Fitting a minibinder to a NIPSNAP family protein

An aspartate sits at the end of a helix on the target, a NIPSNAP family protein from an Acidimicrobiaceae bacterium, with a proline next to it and a hydrophobic patch nearby. A 76-residue helical minibinder is modelled against this site. Every structure here is computed, and every effect on binding is a model's prediction rather than a measurement.

The target sequence is MMTTQLRRYDIADKAGLDRLVAWFPKLIPVREKYGFSVDWAFADYEHLQFIWSVSHDGDFDAAMVEYDPSPERAEAFAGFDNPITGMKVGFVDRVV

The starting binder is MSEEERELAEKSAGIRGTVEDWLSKPFGTKYQFRFVRRKLRLYLEAGLLTREEYRRYLREARERHREYEERARRRR

This is the structural model for those sequences.
Amino acid sequence: MMTTQLRRYDIADKAGLDRLVAWFPKLIPVREKYGFSVDWAFADYEHLQFIWSVSHDGDFDAAMVEYDPSPERAEAFAGFDNPITGMKVGFVDRVV
Amino acid sequence: MSEEERELAEKSAGIRGTVEDWLSKPFGTKYQFRFVRRKLRLYLEAGLLTREEYRRYLREARERHREYEERARRRR
């Protein structure tokens, strides 16, 4: 069963969104190592938001518990000046 | 110390780092609070937080959510 999580981030400013966009590809292989698929990711410069979807074909929570504390995740975020000022994250149902 | 014990200790330290990072940011919408609350429960069930740590982080998350809602009302 594919479980999908939609992640919506508010971003501090354009420069912050630029940094996130440049950094984000570094996160993709780390997510994949822990069994996640990054389905898509969009930068909305008009509203200063970053919106992306991540899925797992199995126990999403178990994978998350392994990923969240992982050294690979910590390394990916090391030195990253994180511009996120708010988050809305939740599980969603795929329509198409 | 066994390899399993070392791995658990490392994961627990990683979890504390991650939770503290979340709590250090502008925090407090109902969506952020629900997200963090759900994570804390999963970490407790996985043995990555002690019950004392779980209660402390949950209390901190509730306080930040309450503070956020109070500030939002005052801005109106």
């Amino acid at each position: 069963m594919m479980t999908t999580q939609l992640r919506r981030y508010d971003i501090a400013d354009k420069a912050g969104l630029d940094r996130l966009v440049a950094w984000f590809p570094k996160l993709i292989p780390v997510r994949e190592k822990y069994g996640f698929s990054v389905d898509w990711a969009f930068a909305d410069y008009e509203h200063l938001q970053f919106i992306w979807s991540v899925s797992h074909d199995g126990d999403f929570d178990a994978a998350m518990v392994e990923y969240d504390p992982s050294p690979e995740r910590a390394e990916a975020f090391a030195g990253f000046d994180n511009p996120i000022t708010g988050m809305k994250v939740g599980f969603v149902d795929r329509v198409v | 110390m066994s390899e399993e014990e070392r791995e658990l200790a490392e994961k627990s330290a990683g979890i504390r780092g991650t939770v503290e990072d979340w709590l250090s940011k502008p925090f407090g919408t109902k969506y952020q609070f629900r997200f963090v609350r759900r994570k804390l429960r999963l970490y407790l069930e996985a043995g990555l937080l002690t019950r004392e740590e779980y209660r402390r982080y949950l209390r901190e998350a509730r306080e930040r959510h309450r503070e956020y809602e109070e500030r939002a009302r005052r801005r109106r």

The aspartate is the target's D68. The binder's first helix passes it and the neighbouring P69, while the second runs over the target's helical D61 and M64 and the strand residues M87, K88, V89 and F91. A script picks the swaps, all in the binder, and each variant is compared with the working design, the best so far.

We begin with T18N, L42E and Y43L. In the first helix, T18 hydrogen bonds to the target's R73 and the backbone of D68. In the second, L42 rests against the target's D61, and Y43 lies against D68 and hydrogen bonds to it. Predicted binding is sharply reduced, and the model cannot place the binder reliably. Losing the tyrosine hydroxyl and putting an acid near D61 are both plausible causes.

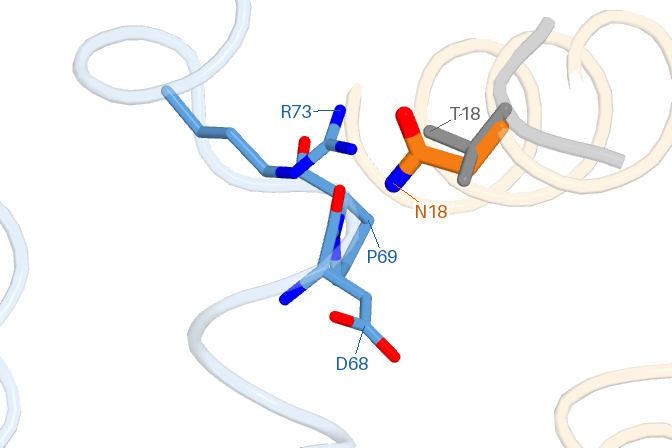
T18N is overlaid on the earlier pose near target D68, P69 and R73, with the old side chain gray, the new one orange and target residues blue. In every panel, a dashed line is a polar contact in that particular model; the discussion ignores those that don't recur across predictions.

Y31Q and K39E both lie in the second helix, where Y31 leans on the target's K88 and K39 lies along M64 to form a salt bridge with D68. The predicted effect is strongly negative. Q31 still reaches K88, but E39 puts a negative charge beside D68. Turning attraction into repulsion is the likelier problem.

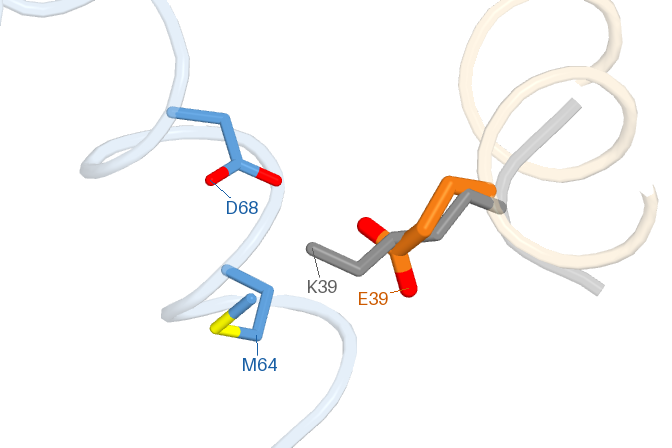
K39E is shown with target M64 and D68.

The next variant pairs Q32W with R38Y on the same helix. Q32 touches the target's M87, while R38 forms a salt bridge with D61 and meets F91. Predicted binding is essentially unchanged. W32 stays on M87, Y38 hydrogen bonds to D61 and nestles against M64 and F91, and the binder's F27 picks up target residues I84 to G86. The added packing may offset the lost charge pair, but neither swap is kept.

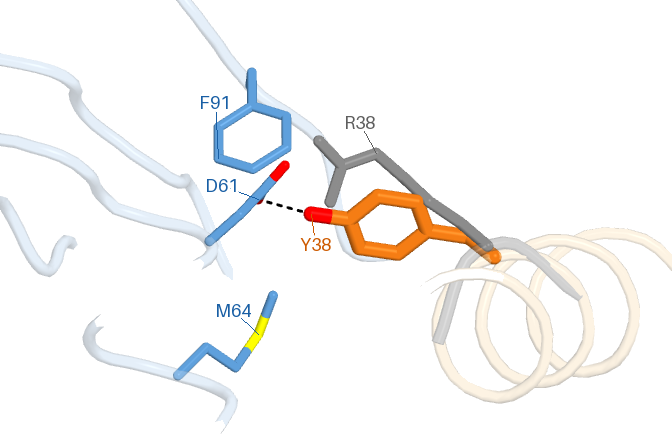
R38Y appears among target D61, M64 and F91.

K39H and Y43W replace the salt bridge partner and the hydrogen bond partner of the target's D68. Predicted binding is greatly reduced, with no dependable docked arrangement. Histidine is shorter than lysine and mostly uncharged, and tryptophan holds its hydrogen bond donor differently from tyrosine, so D68 may be left without either partner.

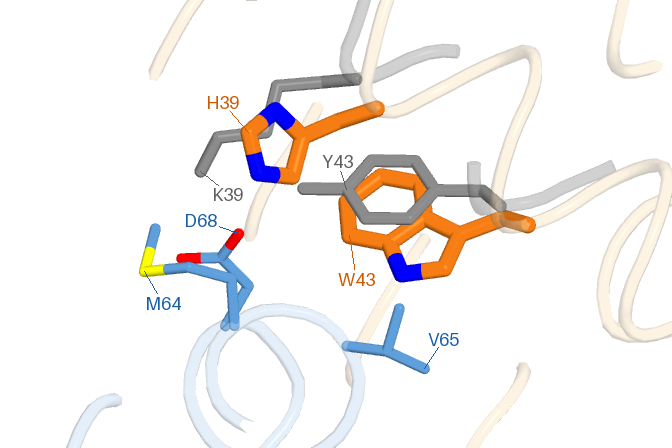
K39H and Y43W are drawn with target M64, V65 and D68.

Y31V, R38T and K39E change the residues facing the target's K88, D61 and D68, respectively. The predicted effect is heavily negative, and the binder's placement becomes uncertain. Both of the second helix's salt bridges are removed, which probably matters, though the smaller side chain at 31 could contribute.

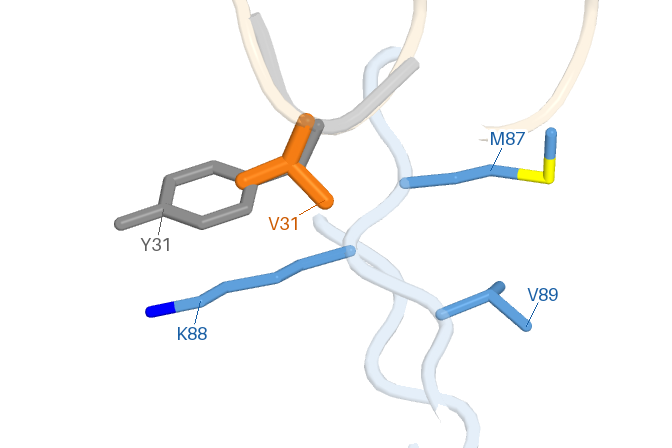
Y31V is overlaid on the earlier pose beside target M87, K88 and V89.

Next come G14N and R38K. G14, in the first helix, only grazes the target's P69, and R38 spans D61 and F91. Predicted binding is greatly improved, and this becomes the working design. N14 sits against P69 and hydrogen bonds to its backbone, while K38 keeps the D61 salt bridge but lets go of F91. The binder's I15 now reaches D68 and its L48 reaches P69, although T18 loses its bond to the D68 backbone. Asparagine plausibly fills a gap that glycine leaves open, but the swaps are not tested separately.

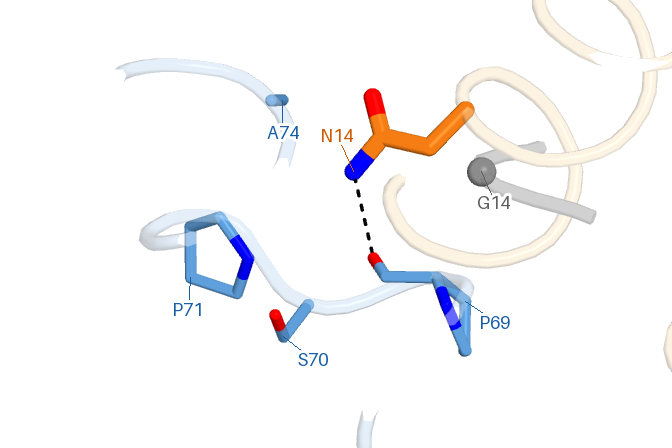
G14N is shown with target P69, S70, P71 and A74.

With K39V and L42F, the residues in question are the lysine spanning the target's M64 and D68 and the leucine on D61. The predicted effect is large and negative. V39 still touches M64, and F42 covers both D61 and M64, but the salt bridge to D68 is gone. Extra hydrophobic contact does not appear to replace that charge pair.

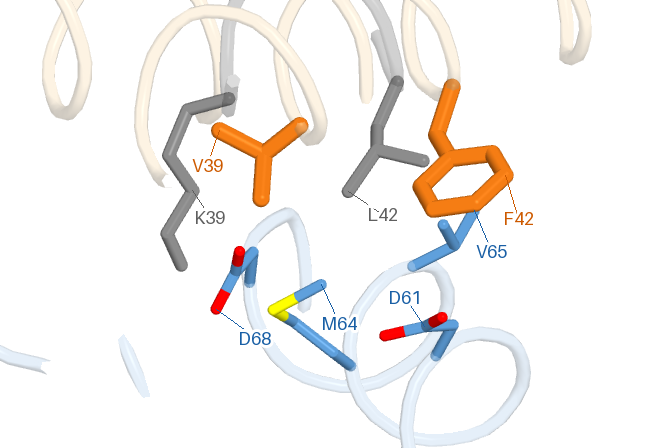
L42F and K39V are drawn with target D61, M64, V65 and D68.

Another variant combines K11R, Q32R and F35M. In the first helix, K11 pairs with the target's E66 and touches P69. In the second, Q32 contacts G86 and bonds to the T85 backbone, and F35 covers M87 and V89. Predicted binding is reduced. R11 keeps its contacts and adds a bond to the V65 backbone, but R32 only brushes M87, M35 holds just V89, and the binder's Y31 leaves K88. A looser fit along the strand is the likely cost.

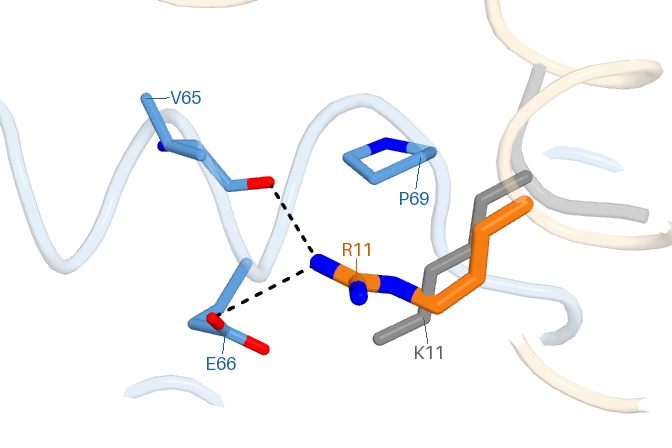
K11R appears beside target V65, E66 and P69.

N14S, Y31N and L42F alter the residues resting on the target's P69, K88 and D61, in that order. Predicted binding is much reduced. S14 preserves the backbone bond to P69 and F42 extends to V65, but N31 finds no lasting partner. The binder's K39 also slips off M64, and L48 off P69. The shorter residue at 31 may lack reach, or the bulkier one at 42 may disturb its neighbours.

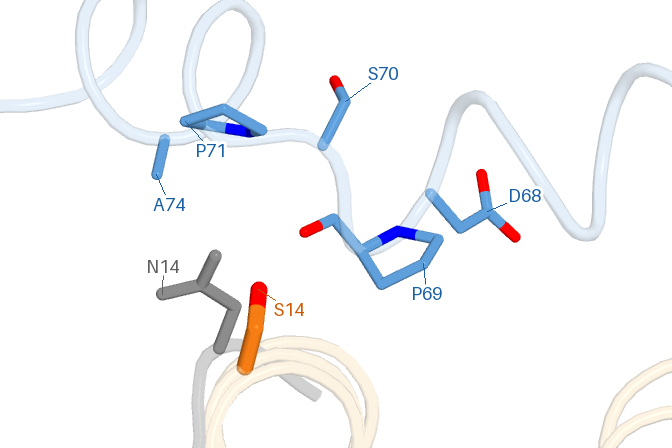
N14S is shown with target D68, P69, S70, P71 and A74.

K11E and K39E reverse the charges of the lysines paired with the target's E66 and D68. The predicted effect is strongly negative, and no convincing complex emerges. Along with D61, those residues make the target's helix acidic, so added glutamates are probably repelled.

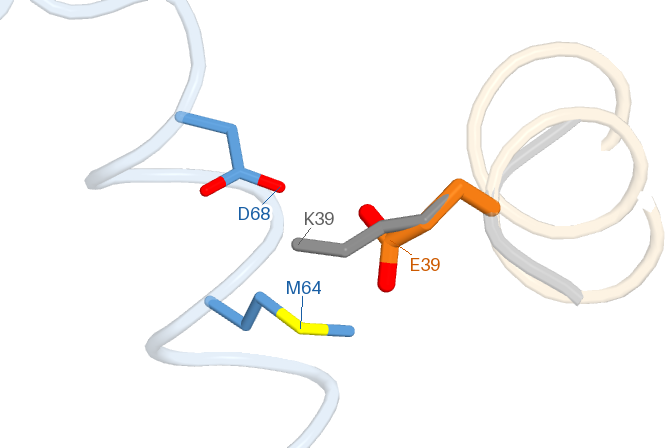
K39E is overlaid on the earlier pose near target M64 and D68.

I15E, Y43L and L48F surround one small area: I15 touches the target's D68 and P69, Y43 bonds to D68, and L48, in a binder loop, touches P69. Predicted binding is severely reduced, leaving the binder's position unresolved. D68 would lose a hydrogen bond donor and gain an acidic neighbour, either of which could be responsible.

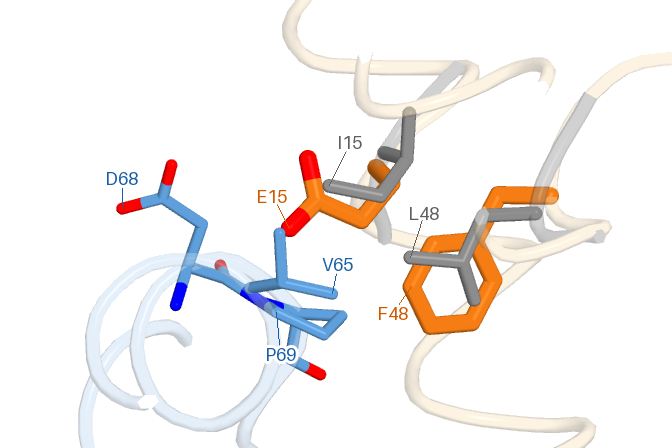
I15E and L48F are overlaid on the earlier pose with target V65, D68 and P69.

Now consider T18M, W22L and F33G. T18 by this point only skims the target's R73, and neither W22, in the first helix, nor F33, in the second, has a steady target contact. The predicted effect is positive, and all three swaps join the working design. M18 lies against D68 and R73, L22 brushes M87, and G33 makes no lasting contact. The binder's L48 leaves P69, but the loop between the helices engages: K25 bonds to the target's I84 backbone, G28 makes a backbone-to-backbone bond with T85, and T29 meets G86. Methionine's reach may help, and removing two large rings may let the loop settle, though no single swap can be credited.

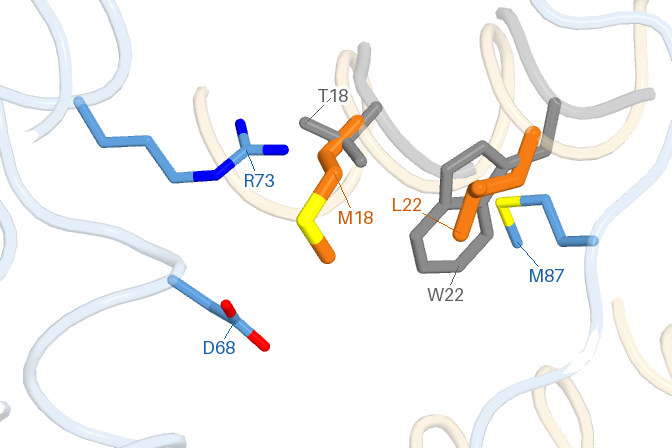
T18M and W22L are drawn with target D68, R73 and M87.

K11Q and K38P replace a lysine that now just rests on the target's P69 and the lysine paired with D61. Predicted binding is far reduced, and the model offers no trustworthy placement. Two positive charges disappear, and proline probably distorts the second helix, since it cannot donate the backbone hydrogen bond a helix needs.

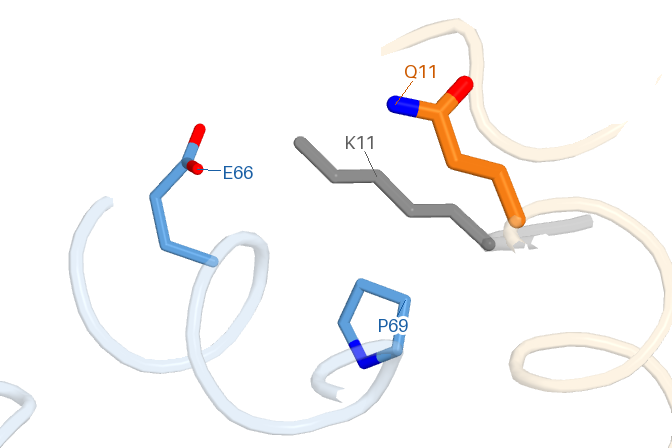
K11Q is overlaid on the earlier pose beside target E66 and P69.

In the variant with I15K and P26K, the old isoleucine sits against the target's D68 and P69, and the old loop proline lightly touches T85. The predicted effect is very negative, with the docking again uncertain. A positive charge near D68 is evidently no guarantee. Position 15 may need hydrophobic packing, or the loop may depend on proline's rigidity.

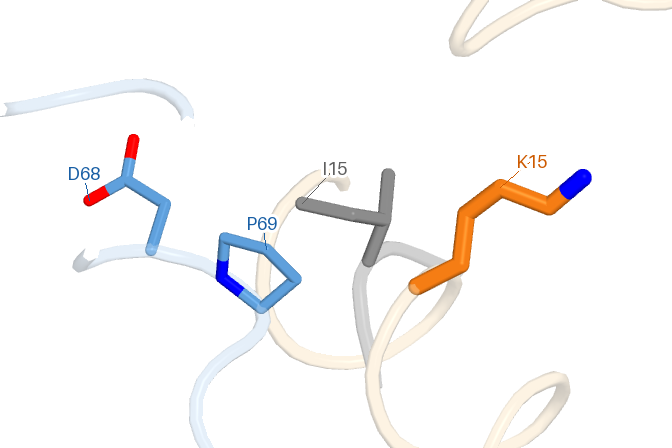
I15K is overlaid on the earlier pose near target D68 and P69.

N14R, M18V and K38R change the residues on the target's P69, on D68 and R73, and on D61. Predicted binding is about unchanged, so the working design stays. R14 keeps the P69 backbone bond and stretches to S70 and P71, R38 holds D61 and regains F91, and V18 scarcely reaches D68 or R73. Gains and losses may cancel. Asparagine, serine and arginine all make the bond at 14, so it does not require one particular side chain.

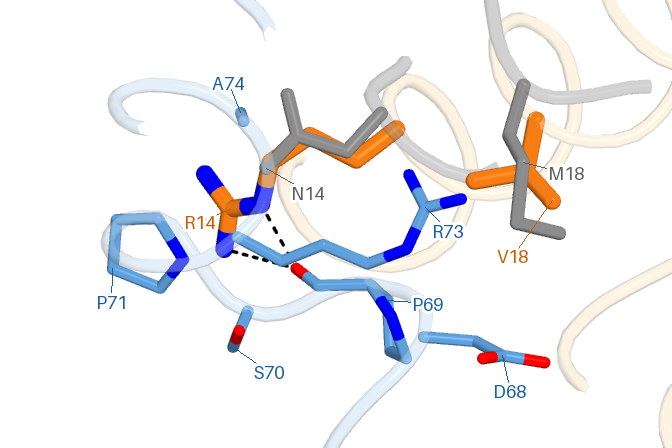
N14R and M18V are shown with target D68, P69, S70, P71, R73 and A74.

Then come M18F and T29P. M18 spans the target's D68 and R73, while T29, in the loop, contacts G86 and M87 and bonds to the M87 backbone. Predicted binding is reduced. F18 retains only R73, and P29 shifts to K88. The binder's K25 loses its bonds to the N82 and I84 backbone, and G28 its bond to T85. Q32 gains a bond to the V89 backbone and L48 returns to P69, but apparently these do not make up for a loop that proline has probably reshaped.

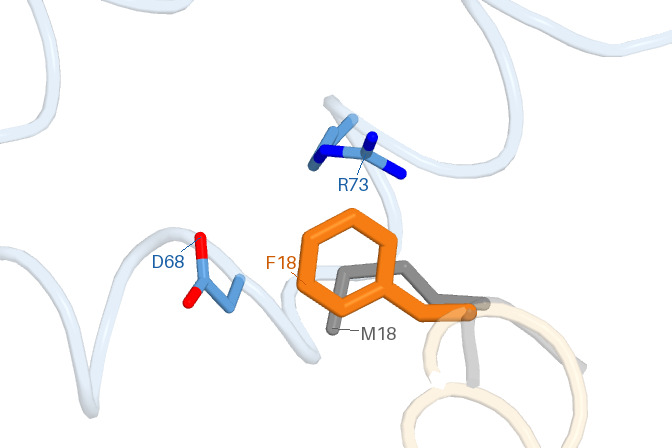
M18F appears beside target D68 and R73.

P26L, L42E and A46F involve the loop proline grazing the target's T85, the leucine on D61, and a second-helix alanine just reaching V65. The predicted effect is markedly negative. L26 has no stable contact, E42 brings its negative charge close to D61, and F46 presses on V65. The binder shifts, and G28, T29 and Q32 lose contacts along the strand. Repulsion, added bulk and a looser loop could each play a part.

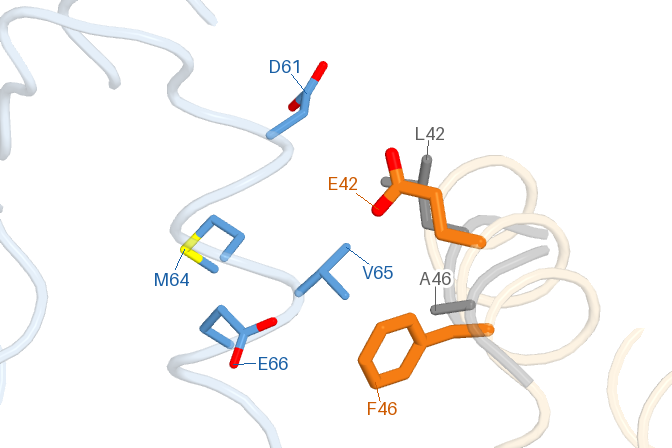
L42E and A46F are drawn with target D61, M64, V65 and E66.

K11R, M18V and R59A change the lysine on the target's P69, the methionine on D68 and R73, and a third-helix arginine with no steady target contact. Predicted binding is effectively unchanged, and the swaps are left behind. R11 adds a salt bridge to E66 and a bond to the V65 backbone, V18 makes only glancing contact, and A59 stays clear of the target. The binder's K39 also leaves M64. Better polar contacts may be balancing poorer packing.

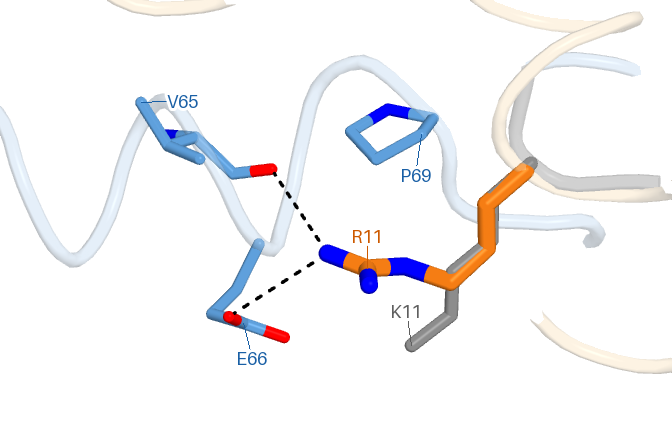
K11R is shown with target V65, E66 and P69.

The best design overall carries G14N, T18M, W22L, F33G and R38K. Its predicted binding is greatly improved over the start, and the model is confident in its interface.

Its sequence is MSEEERELAEKSANIRGMVEDLLSKPFGTKYQGRFVRKKLRLYLEAGLLTREEYRRYLREARERHREYEERARRRR

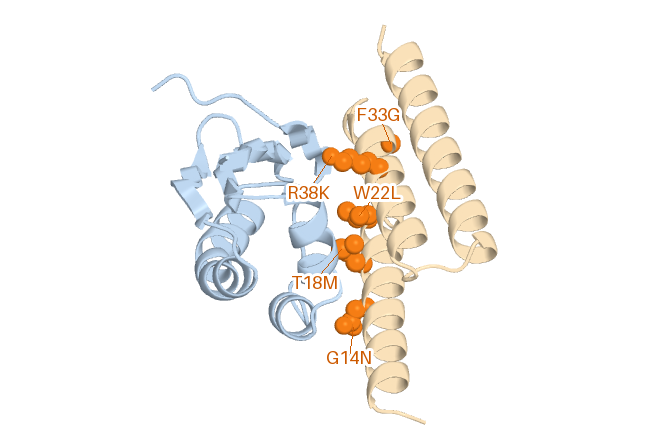
The final complex has the target in pale blue, the binder in pale orange, and side chains that differ from the start as orange spheres.

The predictions favor a binder that surrounds the target's D68, with lysine at 39 for the salt bridge, tyrosine at 43 for the hydrogen bond, and hydrophobic packing from I15 and M18, though valine at 18 is tolerated in combination. They favor a side chain at 14 that can bond to the P69 backbone, and lysine or arginine at 11. Opposite the target's D61, they favor leucine at 42 and lysine or arginine at 38, where tyrosine also appears workable.

Along the target's strand, the favored arrangement keeps aromatic side chains at binder positions 31 and 35, on K88 and on M87 and V89, and a loop in which K25, G28 and T29 bond to the target's backbone. Since every swap came with others, these preferences are inferences. The predictions weigh against acids facing D61, E66 or D68, the loss of either side chain bonded to D68, extra bulk at 42, replacing I15 or P26, and new prolines at 29 or 38.